The target was the Hpt domain-containing protein from Idiomarina.

Target sequence: MNEMTDCLMNFQRGLRHCDGQVNIYQAVLKAFCEQYANRLCQHHSIASDGLYQELHALKGLSATIGAQSLSELTESAFKNWTSMSDDSRIKALDSIQFELSKVLDEIKEYLTQNN

Starting antibody Fv, numbered sequentially along each chain: VH: EVQLVESGGGLVQPGGSLRLSCAASGFTFSDHSMNWVRQAPGKGLEWVGEIGTEFLDYTTHYAESVKGRFTISRDDSKNSLYLQMNSLKTEDTAVYYCARLLVPARLSGIDSVSFDPWGQGTTVTVSS VL: DIVMTQTPLSLSVTPGQPASISCKSSQSLQWKLAKGFLNWVLQKPGQSPQRLIYEVSKRSSGVPDRFSGSGSGTDFTLKISRVEAEDVGVYYCMQLYVGGTFGQGTKLEIK

Folding the sequences together gives this model.
């Protein structure tokens, strides 16, 4: 089995974004988990400006921490948002939430292994 | 409205033990990492330790000065944070504060991390 | 292990005059999101600490606009454009990515 196809986090890339500073990178990952562990998009209507801005933030944060696939998925939804039907928006959000949940689990495993 | 209230401080002899409590109200306690900070008389603020959320398996981290002697725990069903202090030394004499780690849930992401609020503090005196 | 170093440790200021407090970190906070871990805390006489500035430059609710924060990398500054009597207290810089690390504090007094 190819373990590379099951991983959404590139921790080496994320660590390089923090100039190799492990303590800073771990603090950022902990804060990311705290912010996203329980909720994405729960309090926004599909048409709200708040959700659009949240997708923009998640796109940038995901790339920075090393979640490239999540960043690309979020970017696709962000760039096409105003032209998407409600059904397409719901499907995009479901995909983002599913992948975010996997990213969070990988981060949790990383943090427990590196303590 | 958003409130943290510490209790359990008092006078104790060197080598003794004491347990501090912090009661939280006005927010969803279980969503936040929690911290203890202390201030010795006439001195600055010193971070004591932290405890994470259930998602992070309540992982704790301590300042070197208290490692092995202090234990942080929480009970999310009671909105309460605890500090168990063992093998107390005179240099542990301080006002002890609890503080919530605040990470905004929207728009600003993880680029806005702070301690807010702080409790009012409880005084621990370790003296013969 | 990150050390936060404040200068000066004590300031005596005539009312209406500016004040400036420097904070240096032992590790760079230049990474795009890491600057948001830099905070300023005020402890007024006889009170518990309170958040003053977060994310380097954002004022907490109720903090007057005469307070401003700035900086990047290892160098951060808190400025008070016109000091008032109510501003007395001890100002701490802090970072929040290994629990919390505080500067030594700067005591502001009125001359």
């Amino acid at each position: 089995m190819n373990e590379m196809t099951d991983c959404l986090m590139n921790f080496q890339r994320g660590l390089r974004h923090c100039d190799g500073q492990v303590n800073i990178y771990q603090a950022v990952l902990k804060a990311f988990c705290e912010q996203y562990a329980n909720r994405l998009c729960q309090h926004h209507s599909i048409a709200s400006d708040g959700l659009y801005q949240e997708l923009h933030a998640l796109k940038g944060l995901s790339a920075t921490i090393g979640a490239q696939s999540l960043s690309e998925l979020t970017e696709s939804a962000f760039k096409n948002w105003t032209s998407m039907s409600d059904d397409s928006r719901i499907k995009a959000l479901d995909s983002i939430q599913f992948e975010l949940s996997k990213v969070l689990d990988e981060i949790k495993e990383y943090l427990t292994q590196n303590n | 409205e958003v409130q943290l209230v510490e209790s359990g401080g008092g006078l104790v002899q060197p080598g003794g033990s004491l347990r501090l409590s912090c009661a939280a109200s006005g927010f969803t306690f279980s969503d936040h990492s929690m911290n203890w900070v202390r201030q010795a008389p006439g001195k600055g603020l010193e971070w004591v330790g932290e405890i994470g959320t259930e998602f992070l398996d309540y992982t704790t981290h301590y300042a070197e000065s208290v490692k092995g002697r202090f234990t942080i725990s929480r009970d999310d069903s009671k909105n309460s944070l605890y500090l168990q202090m063992n093998s107390l030394k005179t240099e542990d004499t301080a006002v002890y504060y609890c503080a919530r780690l605040l990470v905004p849930a929207r728009l600003s992401g993880i680029d806005s991390v702070s301690f807010d609020p702080w409790g009012q503090g409880t005084t621990v005196t370790v003296s013969s | 292990d990150i050390v936060m170093t404040q200068t000066p440790l004590s300031l005596s200021v005539t009312p209406g005059q500016p004040a400036s407090i420097s904070c240096k970190s032992s590790q760079s906070l230049q990474w795009k999101l890491a600057k948001g871990f830099l905070n300023w805390v005020l402890q007024k006489p006889g009170q518990s600490p309170q958040r003053l500035i977060y994310e380097v430059s954002k004022r907490s609710s109720g903090v007057p606009d005469r307070f401003s924060g700035s900086g990047s990398g290892t160098d951060f500054t808190l400025k008070i454009s016109r000091v008032e009597a109510e501003d007395v207290g001890v100002y701490y810089c802090m970072q929040l990515y290994v629990g919390g690390t505080f500067g030594q504090g700067t005591k502001l007094e009125i001359k």

All structures and outcomes here were computed, so each comparison reflects a prediction rather than a measurement.

Step 1 combined heavy E50Q, heavy L56F and light F37H. Heavy E50 had formed a salt bridge with target K30, heavy L56 had grazed target C33 and L111, and light F37 had rested on target A27 and V28. The variant ranked far lower than the starting design, which remained the baseline. No reliable binding arrangement emerged. Losing the salt bridge may have contributed, but the substitutions could not be separated.

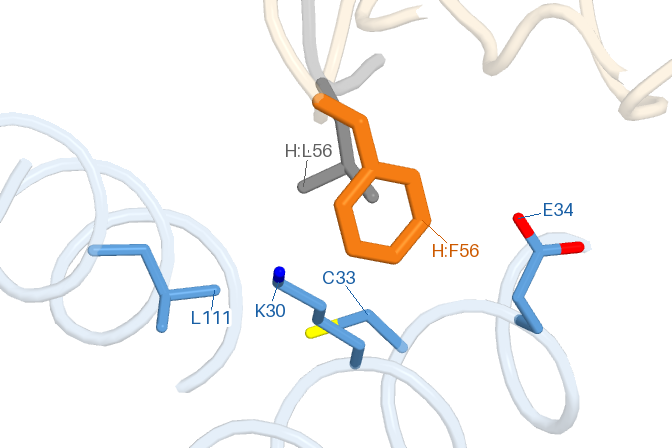
Heavy L56F beside target K30, C33, E34 and L111, with the old side chain gray, the new one orange and target residues blue. These views use one predicted model apiece and draw its polar contacts as dashes; the text counts only contacts that most of the models share.

Step 2 introduced heavy D111F in CDR-H3, where the aspartate had made no consistent target contact. The result was a far better predicted binder and became the baseline. The phenylalanine settled against target V28, A31, F32 and L61, taking over packing from heavy I110, while light L33 gained contact with target T64. This helical surface is hydrophobic and probably suited a nonpolar ring much better than a carboxylate, which is costly to remove from water.

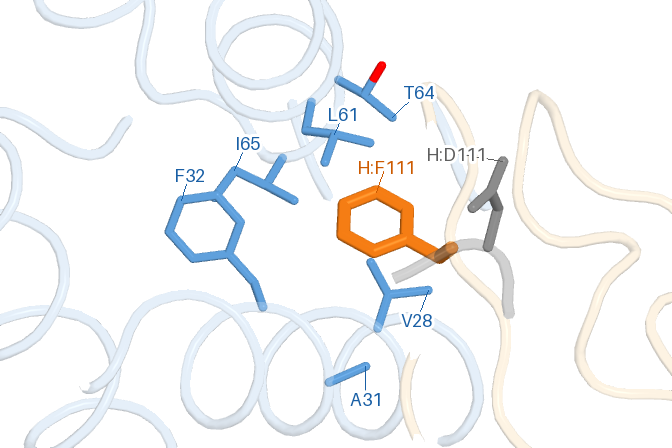
Heavy D111F among target V28, A31, F32 and L61.

Step 3 made light W31N in CDR-L1. The tryptophan had hydrogen-bonded to the backbone of target H17 and lain against target H17, C18, V28 and T64. This variant underperformed the baseline in silico. Asparagine kept only the C18 contact, and light Q27 lost a hydrogen bond to target Q21, although heavy R106 reached target Q35. In this setting, the smaller side chain apparently gave up packing without adequate compensation.

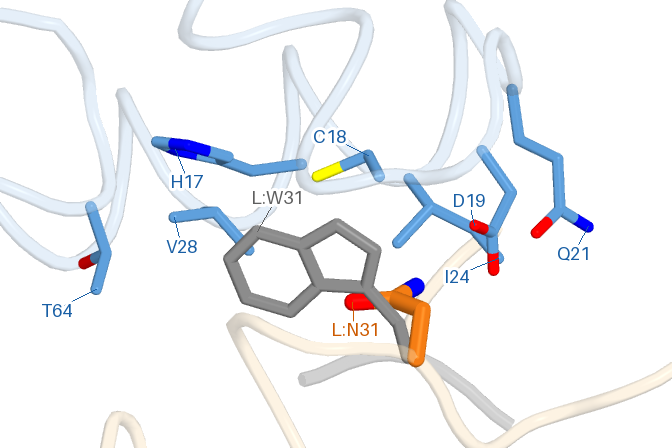
Light W31N near target H17, C18, V28 and T64.

Step 4 tested heavy F55L in CDR-H2, where the phenylalanine had contacted target C33, L104 and K108 and made a backbone hydrogen bond to K108. The design ranked far below the baseline. Leucine reached only C33, and heavy V103 came away from target A31. Spanning this patch probably required the breadth of the aromatic ring.

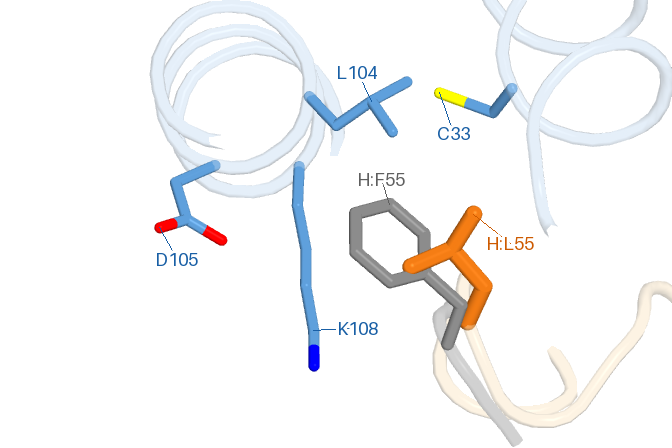
Heavy F55L with target C33, L104, D105 and K108.

In step 5, light Q30Y replaced a glutamine that had only brushed target D19. The ranking was essentially unchanged, and the baseline was kept. Tyrosine made the same marginal contact, suggesting that this position lay too far toward the rim for a ring to add much.

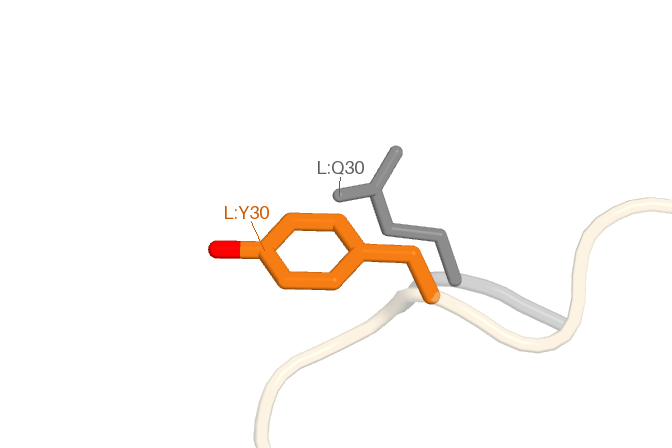
Light Q30Y, with no target residue close enough to be drawn.

Step 6 made heavy F111L, replacing the ring that lay against target V28, A31, F32 and L61. The variant performed about as well as the baseline in silico, and phenylalanine was retained. Leucine covered the same residues, so this patch seemed to need hydrophobic bulk more than aromaticity.

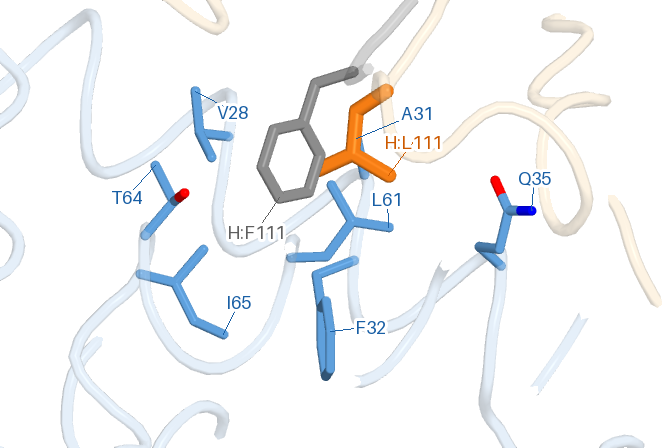
Heavy F111L among target V28, A31, F32 and L61.

Step 7 introduced heavy D57R at an aspartate that had formed a salt bridge with target K108. It produced a far poorer predicted binder than the baseline. Arginine placed a positive charge near the lysine, and the backbone hydrogen bond between heavy F55 and K108 disappeared. Exchanging attraction for repulsion probably unsettled this part of CDR-H2.

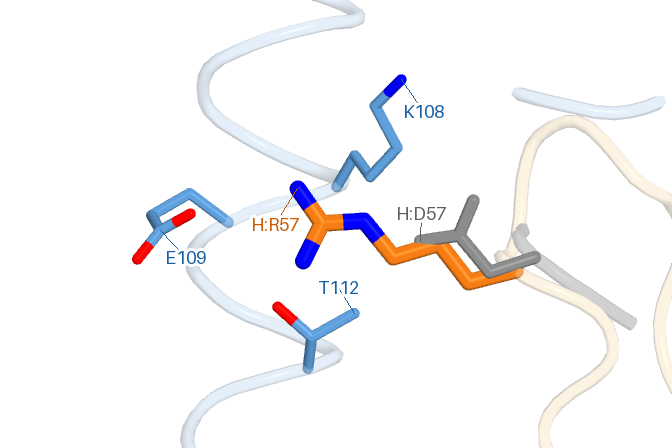
Heavy D57R beside target K108, E109 and T112.

Step 8 combined heavy R106L, I110L and V113T, whose original residues had made only glancing contact with target A57, L61 and A31, respectively. The combination ranked lower than the baseline. The new residues were equally peripheral, and light Q27 lost its hydrogen bond to target Q21. The local contacts did not explain the decline.

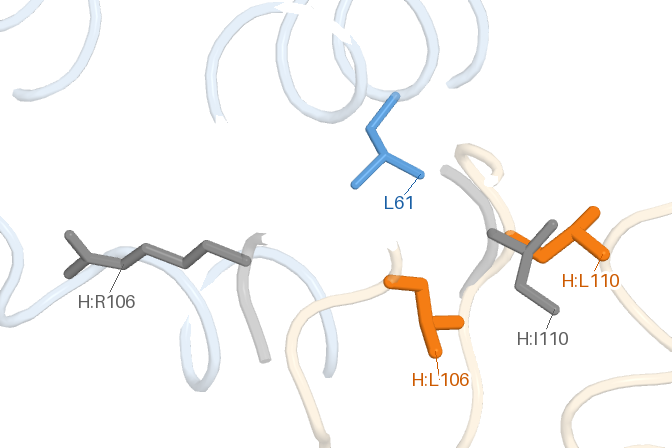
Heavy R106L and I110L near target L61, with the old binder laid onto the new pose.

Step 9 brought together heavy D31R, D57Q and V103K. Heavy D31 had hydrogen-bonded to target N38, heavy D57 had paired with target K108, and heavy V103 had rested on target A31. In silico, the variant underperformed the baseline by a wide margin. Heavy R31 and Q57 merely skimmed the target, and heavy F55 lost its backbone hydrogen bond to K108. New contacts, including a salt bridge from heavy K103 to target E34, did not compensate. Given step 7, losing heavy D57 was a plausible cause, though it was not isolated here.

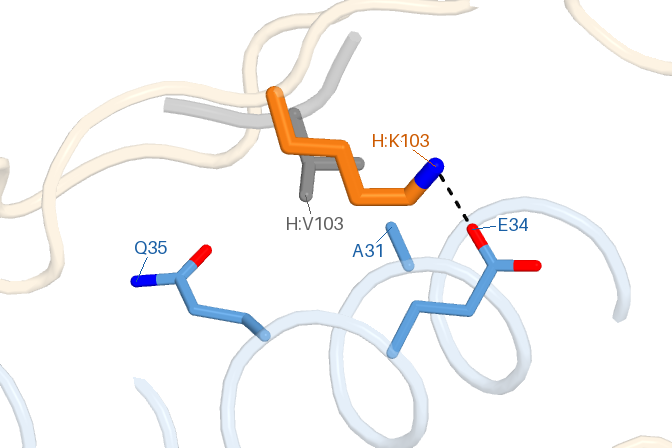
Heavy V103K with target A31, E34 and Q35.

Step 10 tested heavy F55V, heavy G109D and light W31Y. Heavy F55 had engaged target C33, L104 and K108, heavy G109 had grazed target L61, and light W31 had covered target H17, C18, V28 and T64. This design ranked far lower than the baseline. It could not be placed reliably on the target. Shrinking heavy F55 may have hurt as in step 4, and so might adding a charge near hydrophobic target L61.

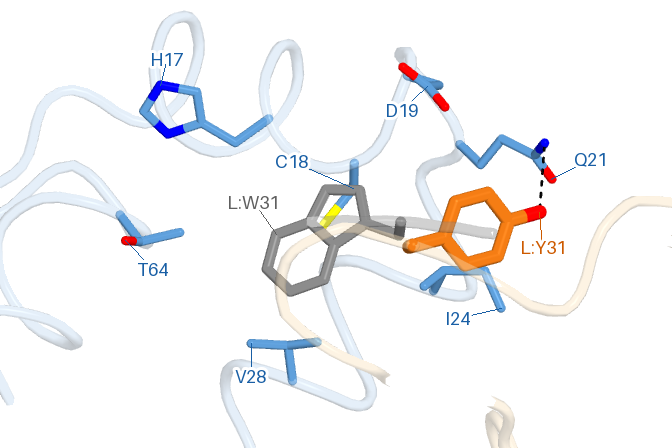
Light W31Y near target H17, C18, V28 and T64.

Step 11 made heavy D57W, heavy R106F and light V98S. Beforehand, heavy D57 had formed its salt bridge with target K108, heavy R106 had brushed target A57, and light V98 had leaned on target N23. A much poorer predicted binder than the baseline resulted. Heavy W57 lay against K108 and heavy F106 against target Q35 and L61, while light S98 only grazed target A27. The added aromatic packing probably could not replace the charge pair, although the other substitutions may have shared responsibility.

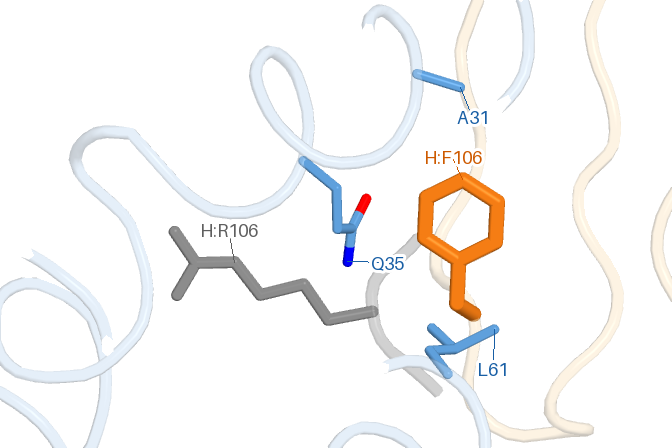
Heavy R106F near target A31, Q35 and L61, with the old binder laid onto the new pose.

Step 12 combined heavy S108L, heavy F111Y and light K32T. Of the original residues, only heavy F111 had consistently touched the target, at V28, A31, F32 and L61. The variant fell far below the baseline in the ranking, and its modelled complex was too uncertain to interpret. Burying a tyrosine hydroxyl in a nonpolar patch that accepted phenylalanine and leucine was one possible cause.

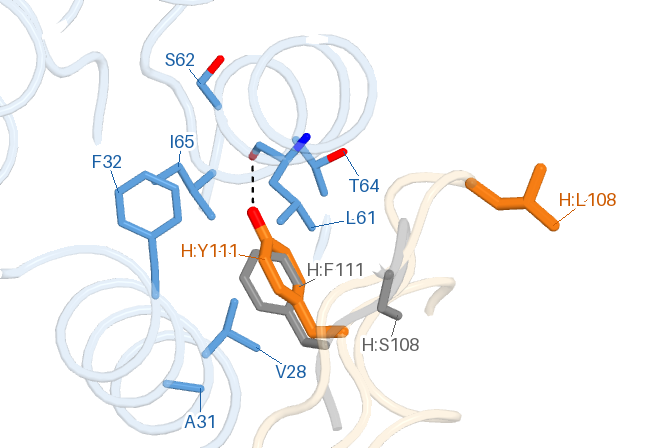
Heavy F111Y and S108L with target V28, A31, F32, L61 and T64.

Step 13 introduced heavy G52R, light W31N and light Y97L. Heavy G52 had lacked a stable contact, light Y97 had rested on target I24, and light W31 had covered target H17, C18, V28 and T64. The design outperformed the baseline in silico, and all three substitutions were carried forward. Heavy R52 lay against target K30 despite their like charges, and light L97 kept the I24 contact. Light N31 touched C18 and hydrogen-bonded to target D19 and the H17 backbone, while light Q27 lost its bond to target Q21. The asparagine's hydrogen bonds, absent in step 3, may have offset lost packing. Because light W31N alone had ranked lower, the gain evidently depended on one or both accompanying substitutions.

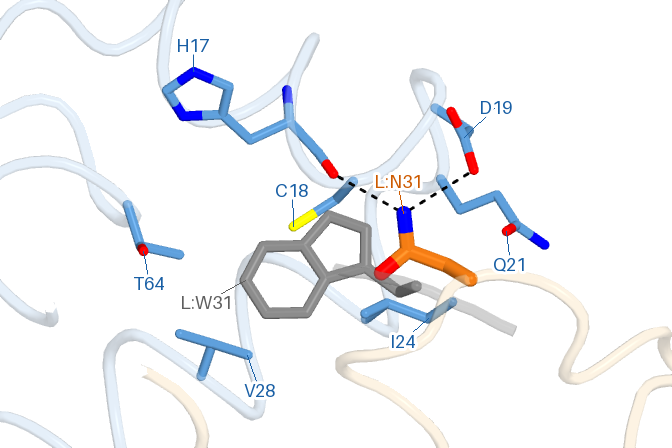
Light W31N near target H17, C18, D19 and I24.

Step 14 made heavy P104E in CDR-H3, where proline had scarcely contacted target Q35. This variant ranked higher and became the baseline. Glutamate was just as peripheral, but heavy G109 gained a backbone hydrogen bond to target T64, while heavy L107 left target Q53 and light L33 left target V28. Removing proline's backbone constraint may have let the loop settle more favorably.

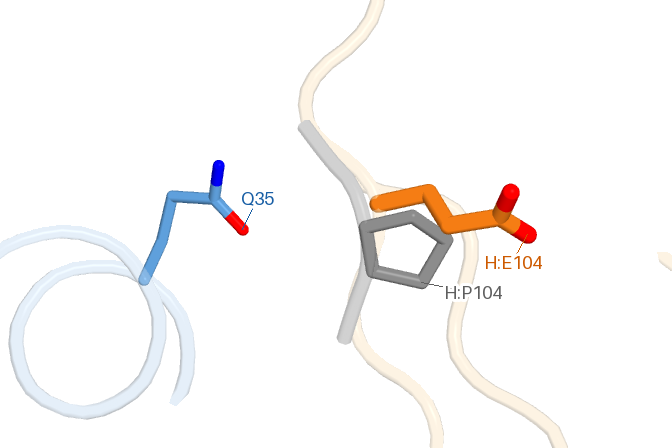
Heavy P104E beside target Q35.

In step 15, light V98N replaced the valine resting against target N23. Predicted binding was about level with the baseline, which was retained. Asparagine made no persistent contact, suggesting that the valine's packing had contributed little.

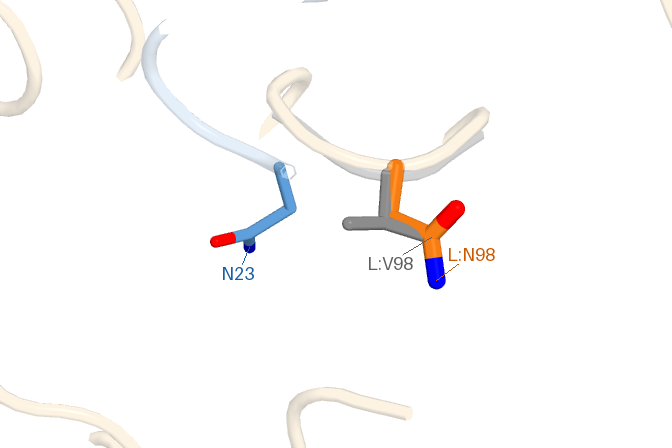
Light V98N beside target N23.

Step 16 combined heavy G109K, light S28N and light F37M. Heavy G109 had made a backbone hydrogen bond to target T64, light S28 had skimmed target Q21, and light F37 had covered target A27 and V28. The variant ranked about the same as the baseline and was not adopted. Heavy K109 kept the T64 bond and reached target G60, light N28 made a backbone hydrogen bond to Q21, and light M37 preserved the ring's contacts. Light L33 regained target V28, but heavy L56 left target K30 and light V98 left target N23, so gains and losses may have cancelled.

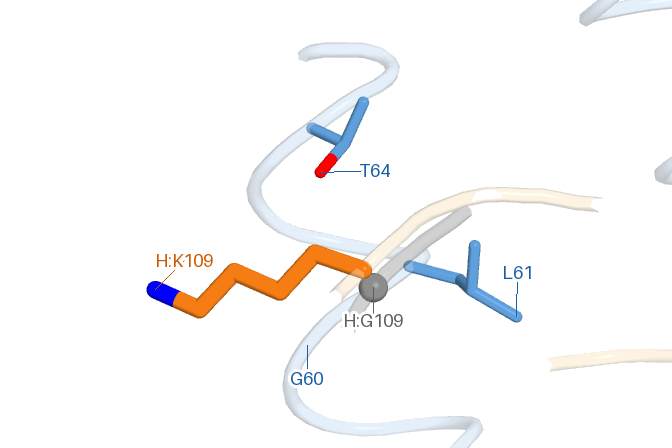
Heavy G109K with target G60, L61 and T64.

The best design overall came from step 14 and carried heavy G52R, P104E and D111F with light W31N and Y97L. It was a far better predicted binder than the start, with a confidently modelled interface.

Final sequence: VH: EVQLVESGGGLVQPGGSLRLSCAASGFTFSDHSMNWVRQAPGKGLEWVGEIRTEFLDYTTHYAESVKGRFTISRDDSKNSLYLQMNSLKTEDTAVYYCARLLVEARLSGIFSVSFDPWGQGTTVTVSS VL: DIVMTQTPLSLSVTPGQPASISCKSSQSLQNKLAKGFLNWVLQKPGQSPQRLIYEVSKRSSGVPDRFSGSGSGTDFTLKISRVEAEDVGVYYCMQLLVGGTFGQGTKLEIK

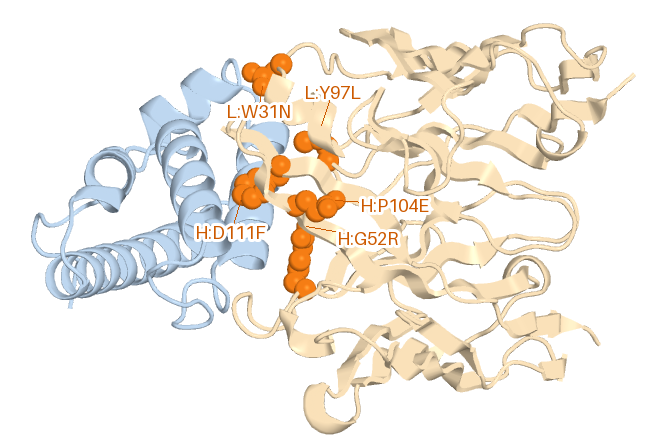
The whole final complex, with the target pale blue, the binder pale orange and side chains that differ from the start as orange spheres.

Taken together, the predictions favored a bulky nonpolar residue, phenylalanine or leucine, at heavy 111 against target V28, A31, F32 and L61. They also favored phenylalanine at heavy 55 across target C33, L104 and K108, and aspartate at heavy 57 paired with K108. Around this core, the best design had nonpolar side chains at light 37 and 97 over target I24, A27 and V28, and glutamate in place of proline at heavy 104. At light 31, near target H17 to D19, asparagine was favored over tryptophan only as part of a combination with heavy R52 and light L97. Light 30 and 98 tolerated the single substitutions tried.

The predictions argued against aspartate at heavy 111, a smaller side chain at heavy 55 and a positive charge at heavy 57. Neutral replacements for heavy D57 or E50 and tyrosine at heavy 111 also appeared worth avoiding, although that evidence came only from combined substitutions.